A phenylalanine sits on a loop at this site, in the company of a tryptophan and several arginines. They belong to our target, a lipocalin-like domain-containing protein from Roseiarcaceae bacterium H3SJ34-1.

Here is the target: MGQDSSLRARFYGTWKLIGVDRMDPASGDKLGAGAVQTGFICYTDESRVMVLICRQEPDGSEPVFTSYAGSWHIEGDAVIHTVEMATRKPWVGTRQVRHFTFEGNRLILTPPTSHDFNHNKITQRSLTWEKVSQAR

And here is our starting minibinder, 64 residues long: VIVVNIDDFDQVAQLMKLIRRVRRRMRRRNGSVTDEDIIRYLAREYGVDASDLRDVLEEMREEQ

The two are predicted to dock like this:
Amino acid sequence: MGQDSSLRARFYGTWKLIGVDRMDPASGDKLGAGAVQTGFICYTDESRVMVLICRQEPDGSEPVFTSYAGSWHIEGDAVIHTVEMATRKPWVGTRQVRHFTFEGNRLILTPPTSHDFNHNKITQRSLTWEKVSQAR
Amino acid sequence: VIVVNIDDFDQVAQLMKLIRRVRRRMRRRNGSVTDEDIIRYLAREYGVDASDLRDVLEEMREEQ
């Protein structure tokens, strides 16, 4: 009972994306991430989640923004984002599953593995988020 | 067969880039190209599920 509310509170606040790691889960080999990714994710005690990610391709093309917002809750070792609005229409109504690990002031979110068209194989991504210090 | 998870933002972005590249090449060689031409090519050459490809192409159209 109290453990669920204590764990929820660890999510509250605004987090800045500081890193994206991609790896081959079979070999453990680290793979290049490609685009530089920055962004924010915010979790509120009202169960709202808001995500904004900016991708900057190495070729100098215009940055691409991806965003969604909705509700969130915890299921075991995963945080679930239920998407209510998004920059991509097919995301609305979906459940975005993220396995989480807390490491100090960092939150590591891992989406499901999937086929990577750049590497032509299954890859795993891990996104490292760092808590933004609350002003006073 | 390779399934496209429409929920996977990174995978979809990769596939959209591939689609744009293929469309440009086919247009250069054949003049015009339809979505069905692209679907047939990618399903054959990359093993991608045709129904998923249609979903991605529909999203690309809505993005303008």

Every structure and outcome here is computed, with nothing measured at the bench. Each mutant is built on, and compared with, the best design so far, which we call the template.

## A charge at position 11

Does Gln11Glu compromise binding relative to the starting design? No, it is a predicted improvement. On the binder's first helix, glutamate keeps glutamine's hydrogen bond to the backbone of target His115 and its contact with Phe117, while also settling against Ser114 and His115. Binder Ile6 and Val12 now engage target Arg88, although binder Glu63 loses its salt bridge there. Negative charge may suit this arginine-rich site. The mutant becomes our template.

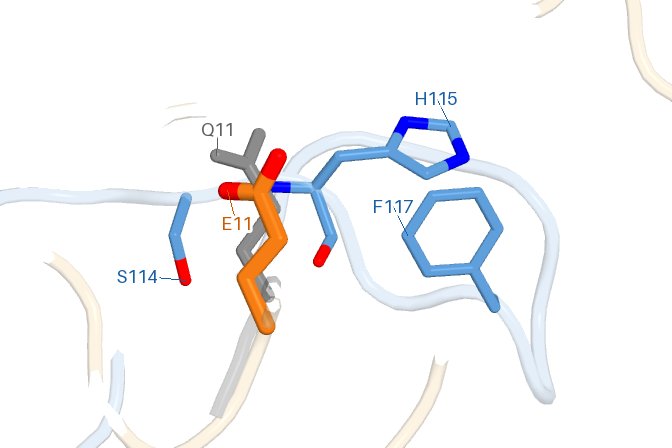
Gln11Glu beside target Ser114, His115 and Phe117, with the old side chain gray, the new one orange and the target's residues blue. Each close-up shows one of several predicted models, with close polar atoms joined by dashes; only those that persist from model to model count as bonds in the text.

## Branched side chains

Can anyone tell me whether Glu11Thr + Leu15Ile loses or gains affinity? It loses a great deal of predicted affinity. Both original residues lie against target Phe117, and the mutant cannot be placed reliably. Side chains that branch next to the backbone may sit poorly in this helix.

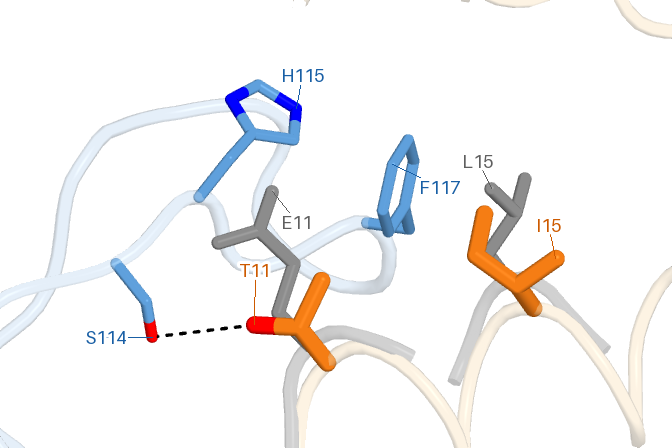
Glu11Thr + Leu15Ile near target Ser114, His115 and Phe117.

## Bulk at position 13

Is it true that Ala13Leu leaves binding unaffected? No, predicted binding drops. Either side chain touches target Arg55, but binder Ile6 loses its hold on target Pro90 and Trp91. Perhaps, in this template, the extra bulk nudges the binder's preceding loop.

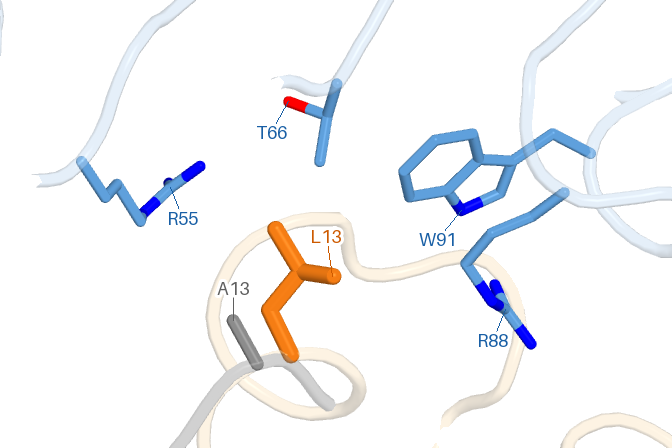
Ala13Leu among target Arg55, Thr66, Arg88 and Trp91.

## Moving charges around

Does Ile2Val + Asp7Phe + Val12Glu + Lys17Glu undermine what the template does well? Yes, severely, in the prediction. Binder Glu12 gains a salt bridge to target Arg88, but position 17 gives up its bridge to target Glu57 and brings a like charge near target Asp59. In the binder's loop, Val2 leaves target His115, and Phe7 loses the backbone hydrogen bond to target Trp91. The blame could lie with any of them.

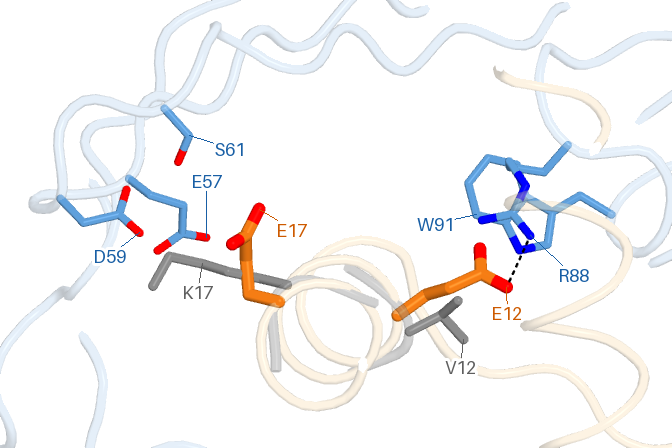
Val12Glu + Lys17Glu with target Glu57, Asp59 and Arg88.

## Trading hydroxyls

Is binding lost with Ile6Thr + Tyr46Phe? Yes, modelled binding declines. Threonine keeps the loop's backbone hydrogen bonds to target Arg88 and Trp91, but not isoleucine's packing against Arg88 and Pro90. Binder position 46, in the second helix, only grazes the target either way, so that packing is the likelier cause.

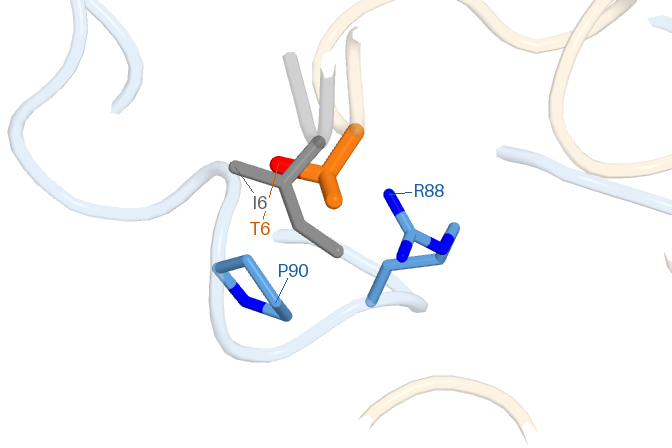
Ile6Thr beside target Arg88 and Pro90.

## The ring at position 9

Does Phe9Gly compromise binding? No, it roughly matches the template's predicted binding. This first-helix ring rests against target Ile53, Arg55, Thr66 and Trp91, whereas glycine hardly reaches the surface. The contacts do not explain why removing it costs so little. We keep the template, with Phe9.

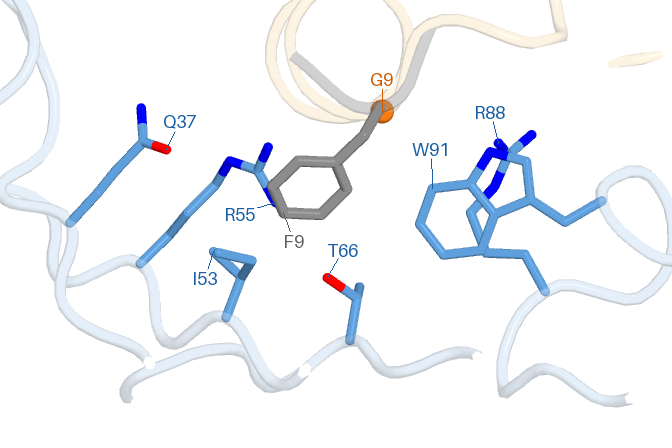
Phe9Gly among target Ile53, Arg55, Thr66 and Trp91.

## Loop and helices together

Who can tell me whether Ile6Met + Ala13Leu + Lys17His + Tyr46Gln loses or gains affinity? It gains predicted affinity. Binder Leu13 reaches target Thr66 as well as Arg55, and His17 trades the salt bridge with target Glu57 for a hydrogen bond to target Asp59. Met6 retains only a backbone bond to target Trp91, and Gln46 stays peripheral. Ala13Leu hurt on its own, so context seems to matter, but no single change earns the credit. All four enter the template.

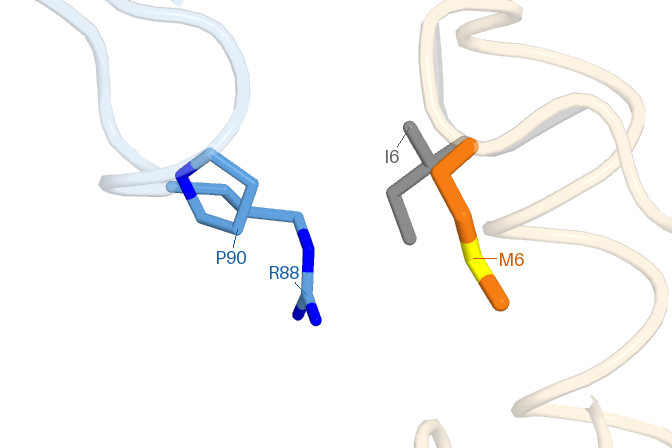
Ile6Met beside target Arg88 and Pro90.

## A pair of aspartates

Is it true that Asp7Asn + Asp10Tyr leaves binding unaffected? No, computed binding falls sharply. Asparagine preserves position 7's contacts. Binder Asp10, however, forms salt bridges from the first helix to target Arg22, Arg55 and Arg125, and tyrosine exchanges these for packing against Arg98, Pro111, Arg125 and Leu127. A neutral ring is probably a poor substitute amid so much positive charge.

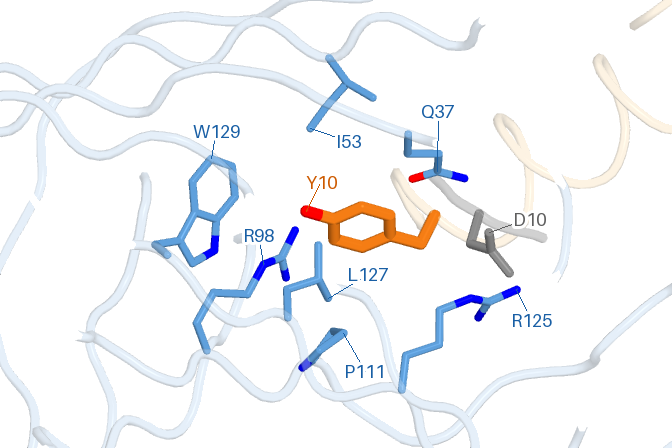
Asp10Tyr with target Arg98, Pro111, Arg125 and Leu127.

## A greasier helix

Does Asp10Leu + Gln14Met + Met16Phe + Glu63Gly undermine the template? Yes, predicted binding is far weaker, and no dependable complex emerges. Leucine cannot make Asp10's salt bridges, and methionine lacks the amide with which Gln14 can bond to the backbone of target Phe117. Those seem likelier causes than changing binder Met16 and Glu63, near target Arg88.

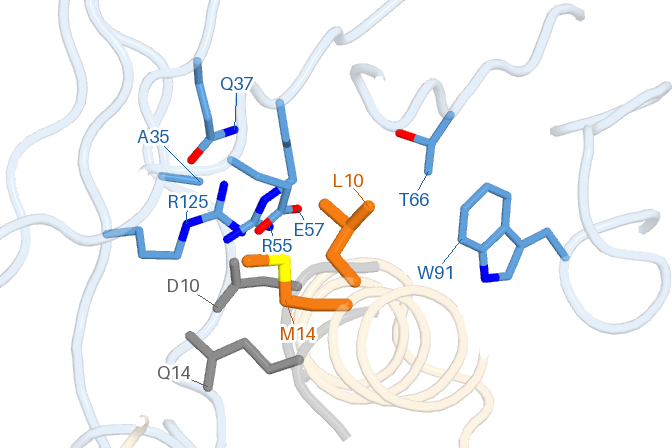
Asp10Leu + Gln14Met with target Gln37, Arg55, Glu57 and Arg125.

## Positions 9 and 25

Is binding lost with Phe9Gly + Arg25Glu? No, a gain is predicted. Glycine gives up the ring's packing against target Thr66, Tyr68, Trp91 and Gln96, while a backbone hydrogen bond to Trp91 passes from binder Met6 to Asp7. Position 25, farther along the first helix, has no lasting target contact before or after. Loop adjustment or overall charge might help, but the contacts do not settle it. Both changes join the template.

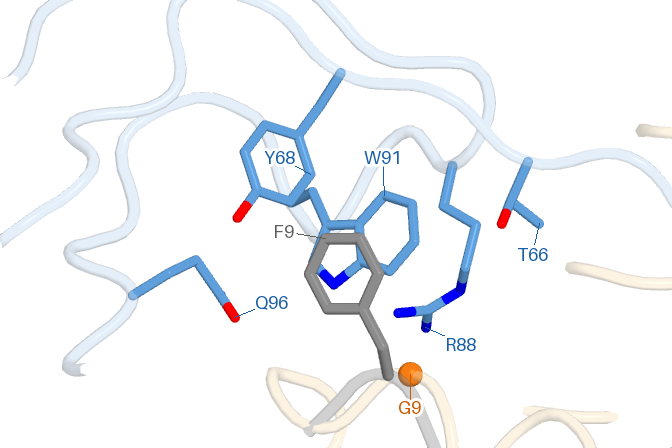
Phe9Gly among target Thr66, Tyr68, Trp91 and Gln96.

## Glutamates and an arginine

Does Asp7Glu + Asp10Glu + Gln14Glu + Leu15Arg compromise binding? Yes, greatly, says the prediction, which finds no trustworthy placement. Binder positions 7 and 10 stay acidic but lengthen, while 14 and 15 become charged where they meet target Phe117. Either reach or charge could be the trouble.

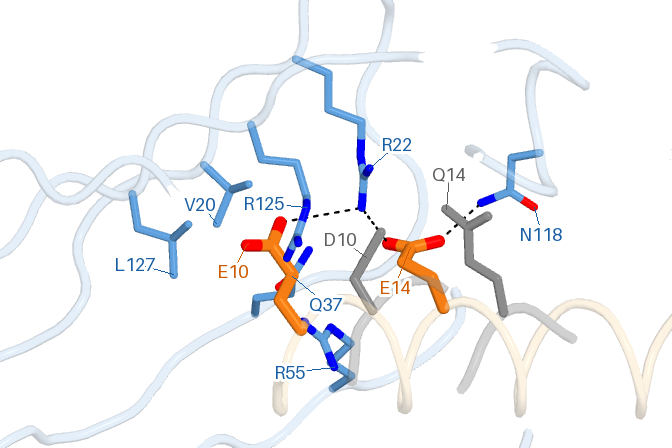
Asp10Glu + Gln14Glu with target Arg22, Arg55, Asn118 and Arg125.

## Positions 7 and 38

Would someone tell me whether Asp7Gln + Ile38Val loses or gains affinity? Neither, as modelled. Glutamine keeps the backbone hydrogen bonds to target Trp91 and Gln96 and still leans on Thr94. Binder position 38, in the second helix, stays out of the interface. The template stands.

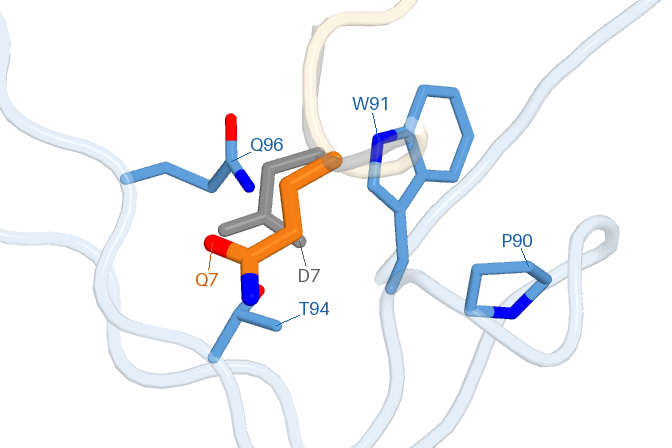
Asp7Gln beside target Pro90, Trp91, Thr94 and Gln96.

## Position 7 alone

Is it true that Asp7Gln alone leaves binding unaffected? Yes, predicted binding is essentially unchanged. The same contacts persist, suggesting that the backbone matters more here than the charge. We retain Asp7.

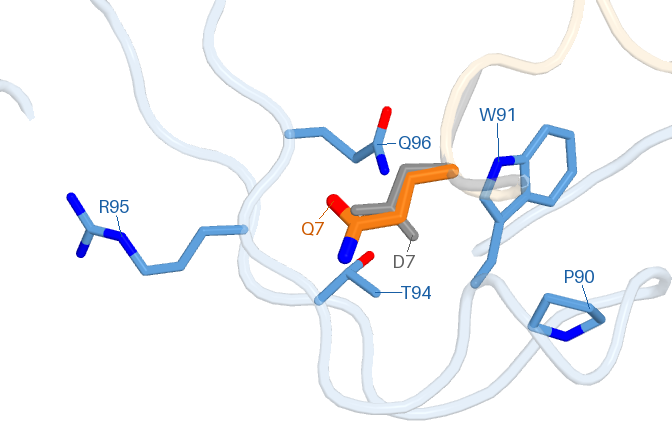
Asp7Gln with target Trp91, Thr94, Arg95 and Gln96.

## An indole and leucines

Does Gly9Trp + Gln14Leu + Arg24Leu + Glu62Gln undermine the template? Yes, the predicted loss is large. Tryptophan gains contacts with target Val51, Ile53, Thr66 and Tyr68, but binder Asp7 loses its backbone bond to target Trp91. Leu14 still touches target Asp116 and Phe117, without glutamine's hydrogen bond, and binder positions 24 and 62 lose only glancing contacts. The added packing apparently cannot offset the losses.

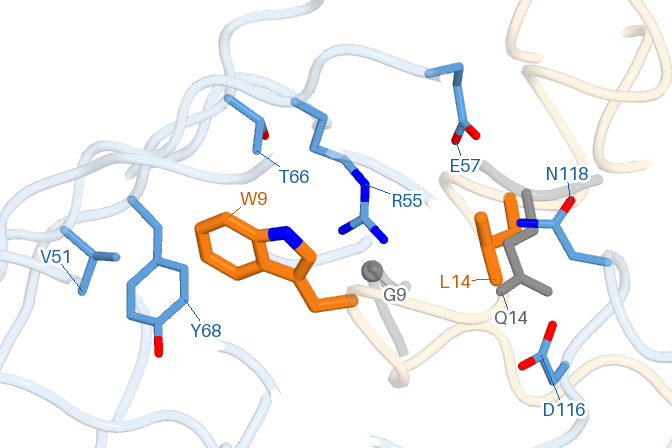
Gly9Trp + Gln14Leu with target Val51, Thr66, Tyr68 and Asp116.

## Reversing charges

Is binding lost with Leu18Ala + Arg24Asp + Glu59Arg + Glu62Ser? Yes, modelled binding declines steeply, leaving the binder's position uncertain. In the template, third-helix Glu59 pairs with target Arg88 and rests on Pro90, while the other three residues merely brush the target. An arginine there would plausibly repel Arg88.

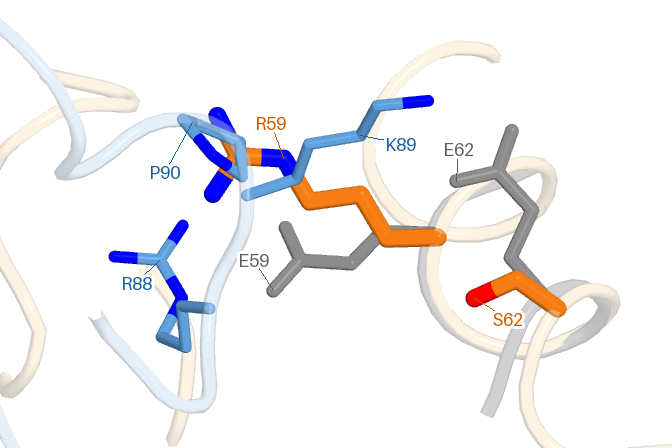
Glu59Arg + Glu62Ser, laid onto the template's pose, near target Arg88, Lys89 and Pro90.

## More aromatic rings

Does Leu15Phe + His17Phe + Glu59Ile + Glu62Tyr compromise binding? Yes, it is predicted to bind far less well, with no convincing arrangement. The changes remove the groups that link binder His17 to target Asp59 and binder Glu59 to target Arg88, and may crowd target Phe117. We cannot separate these effects.

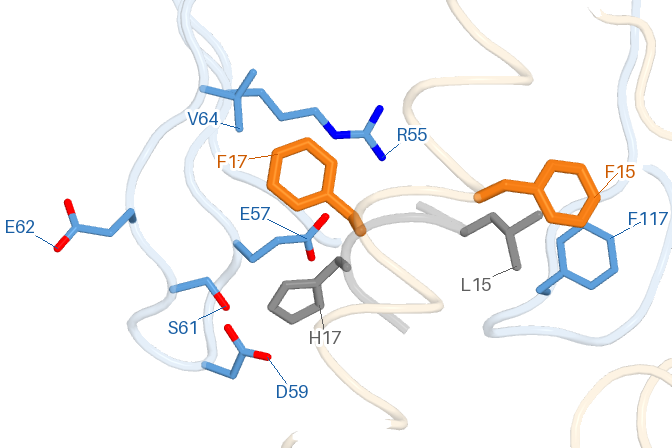
Leu15Phe + His17Phe with target Glu57, Asp59 and Phe117.

## Size at position 15

Could you tell me whether Leu15Trp loses or gains affinity? It loses heavily in predicted affinity. Tryptophan, like leucine, touches target Phe117, but binder Val48 no longer does. Binder Glu11 and Gln14 also lose their packing against target Ser114 and Asp116, respectively. The large ring seems to push its neighbours off the target.

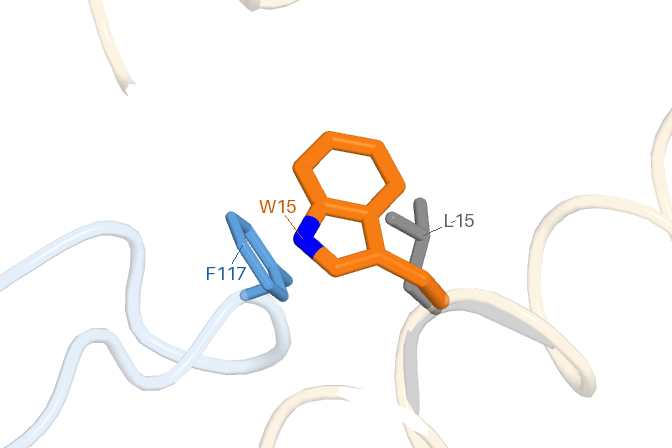
Leu15Trp beside target Phe117.

## The acidic residues

Is it true that Asp7Ser + Asp8Glu + Asp10Ser + Glu59Gly leaves binding unaffected? No, expected binding plunges, and there is no reliable complex to inspect. In the template, binder Asp8, Asp10 and Glu59 all pair with target arginines. Removing the latter two charges is a plausible cause.

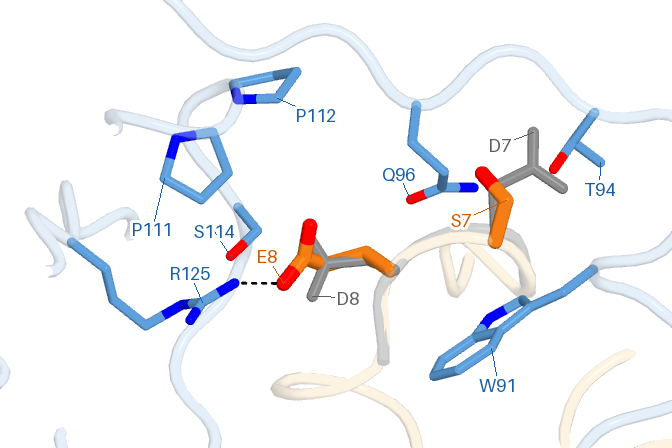
Asp7Ser + Asp8Glu with target Trp91, Thr94, Ser114 and Arg125.

## What does this target want?

Our best design carries Ile6Met + Phe9Gly + Gln11Glu + Ala13Leu + Lys17His + Arg25Glu + Tyr46Gln. It is predicted to bind far better than the start, with a confidently modelled interface.

Here is its sequence: VIVVNMDDGDEVLQLMHLIRRVRREMRRRNGSVTDEDIIRYLAREQGVDASDLRDVLEEMREEQ

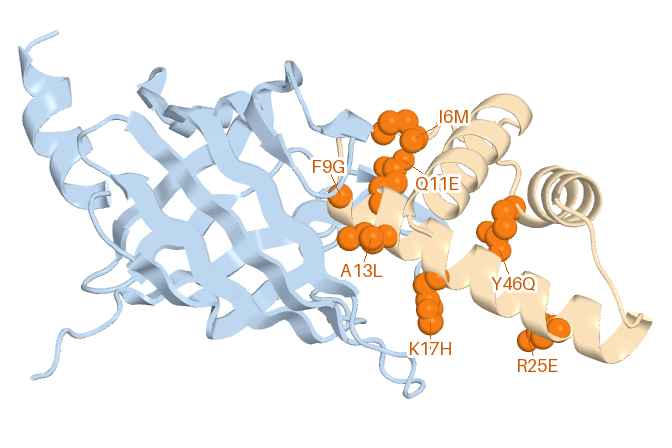
The final complex, with the target pale blue, the binder pale orange and side chains that differ from the start as orange spheres.

The predictions favor acids facing the target's arginines: binder Asp10 among Arg22, Arg55 and Arg125, binder Asp8 at Arg125, and binder Glu59 at Arg88. Along target Ser114 to Phe117, they favor glutamate at binder position 11, glutamine at 14 and a modest hydrophobic side chain, leucine, at 15. Of these preferences, only those at 11 and 15 rest on single changes.

Binder positions 6 and 7 supply backbone hydrogen bonds, with 7 accepting aspartate or glutamine, and position 9 needs no ring. Leu13 against target Arg55 and Thr66, and His17 beside target Glu57 and Asp59, are supported only as part of a combination. The predictions argue against tryptophan at 15, and against sets of changes that replace binder Asp10, Gln14 or Glu59, even when they add hydrophobic contact.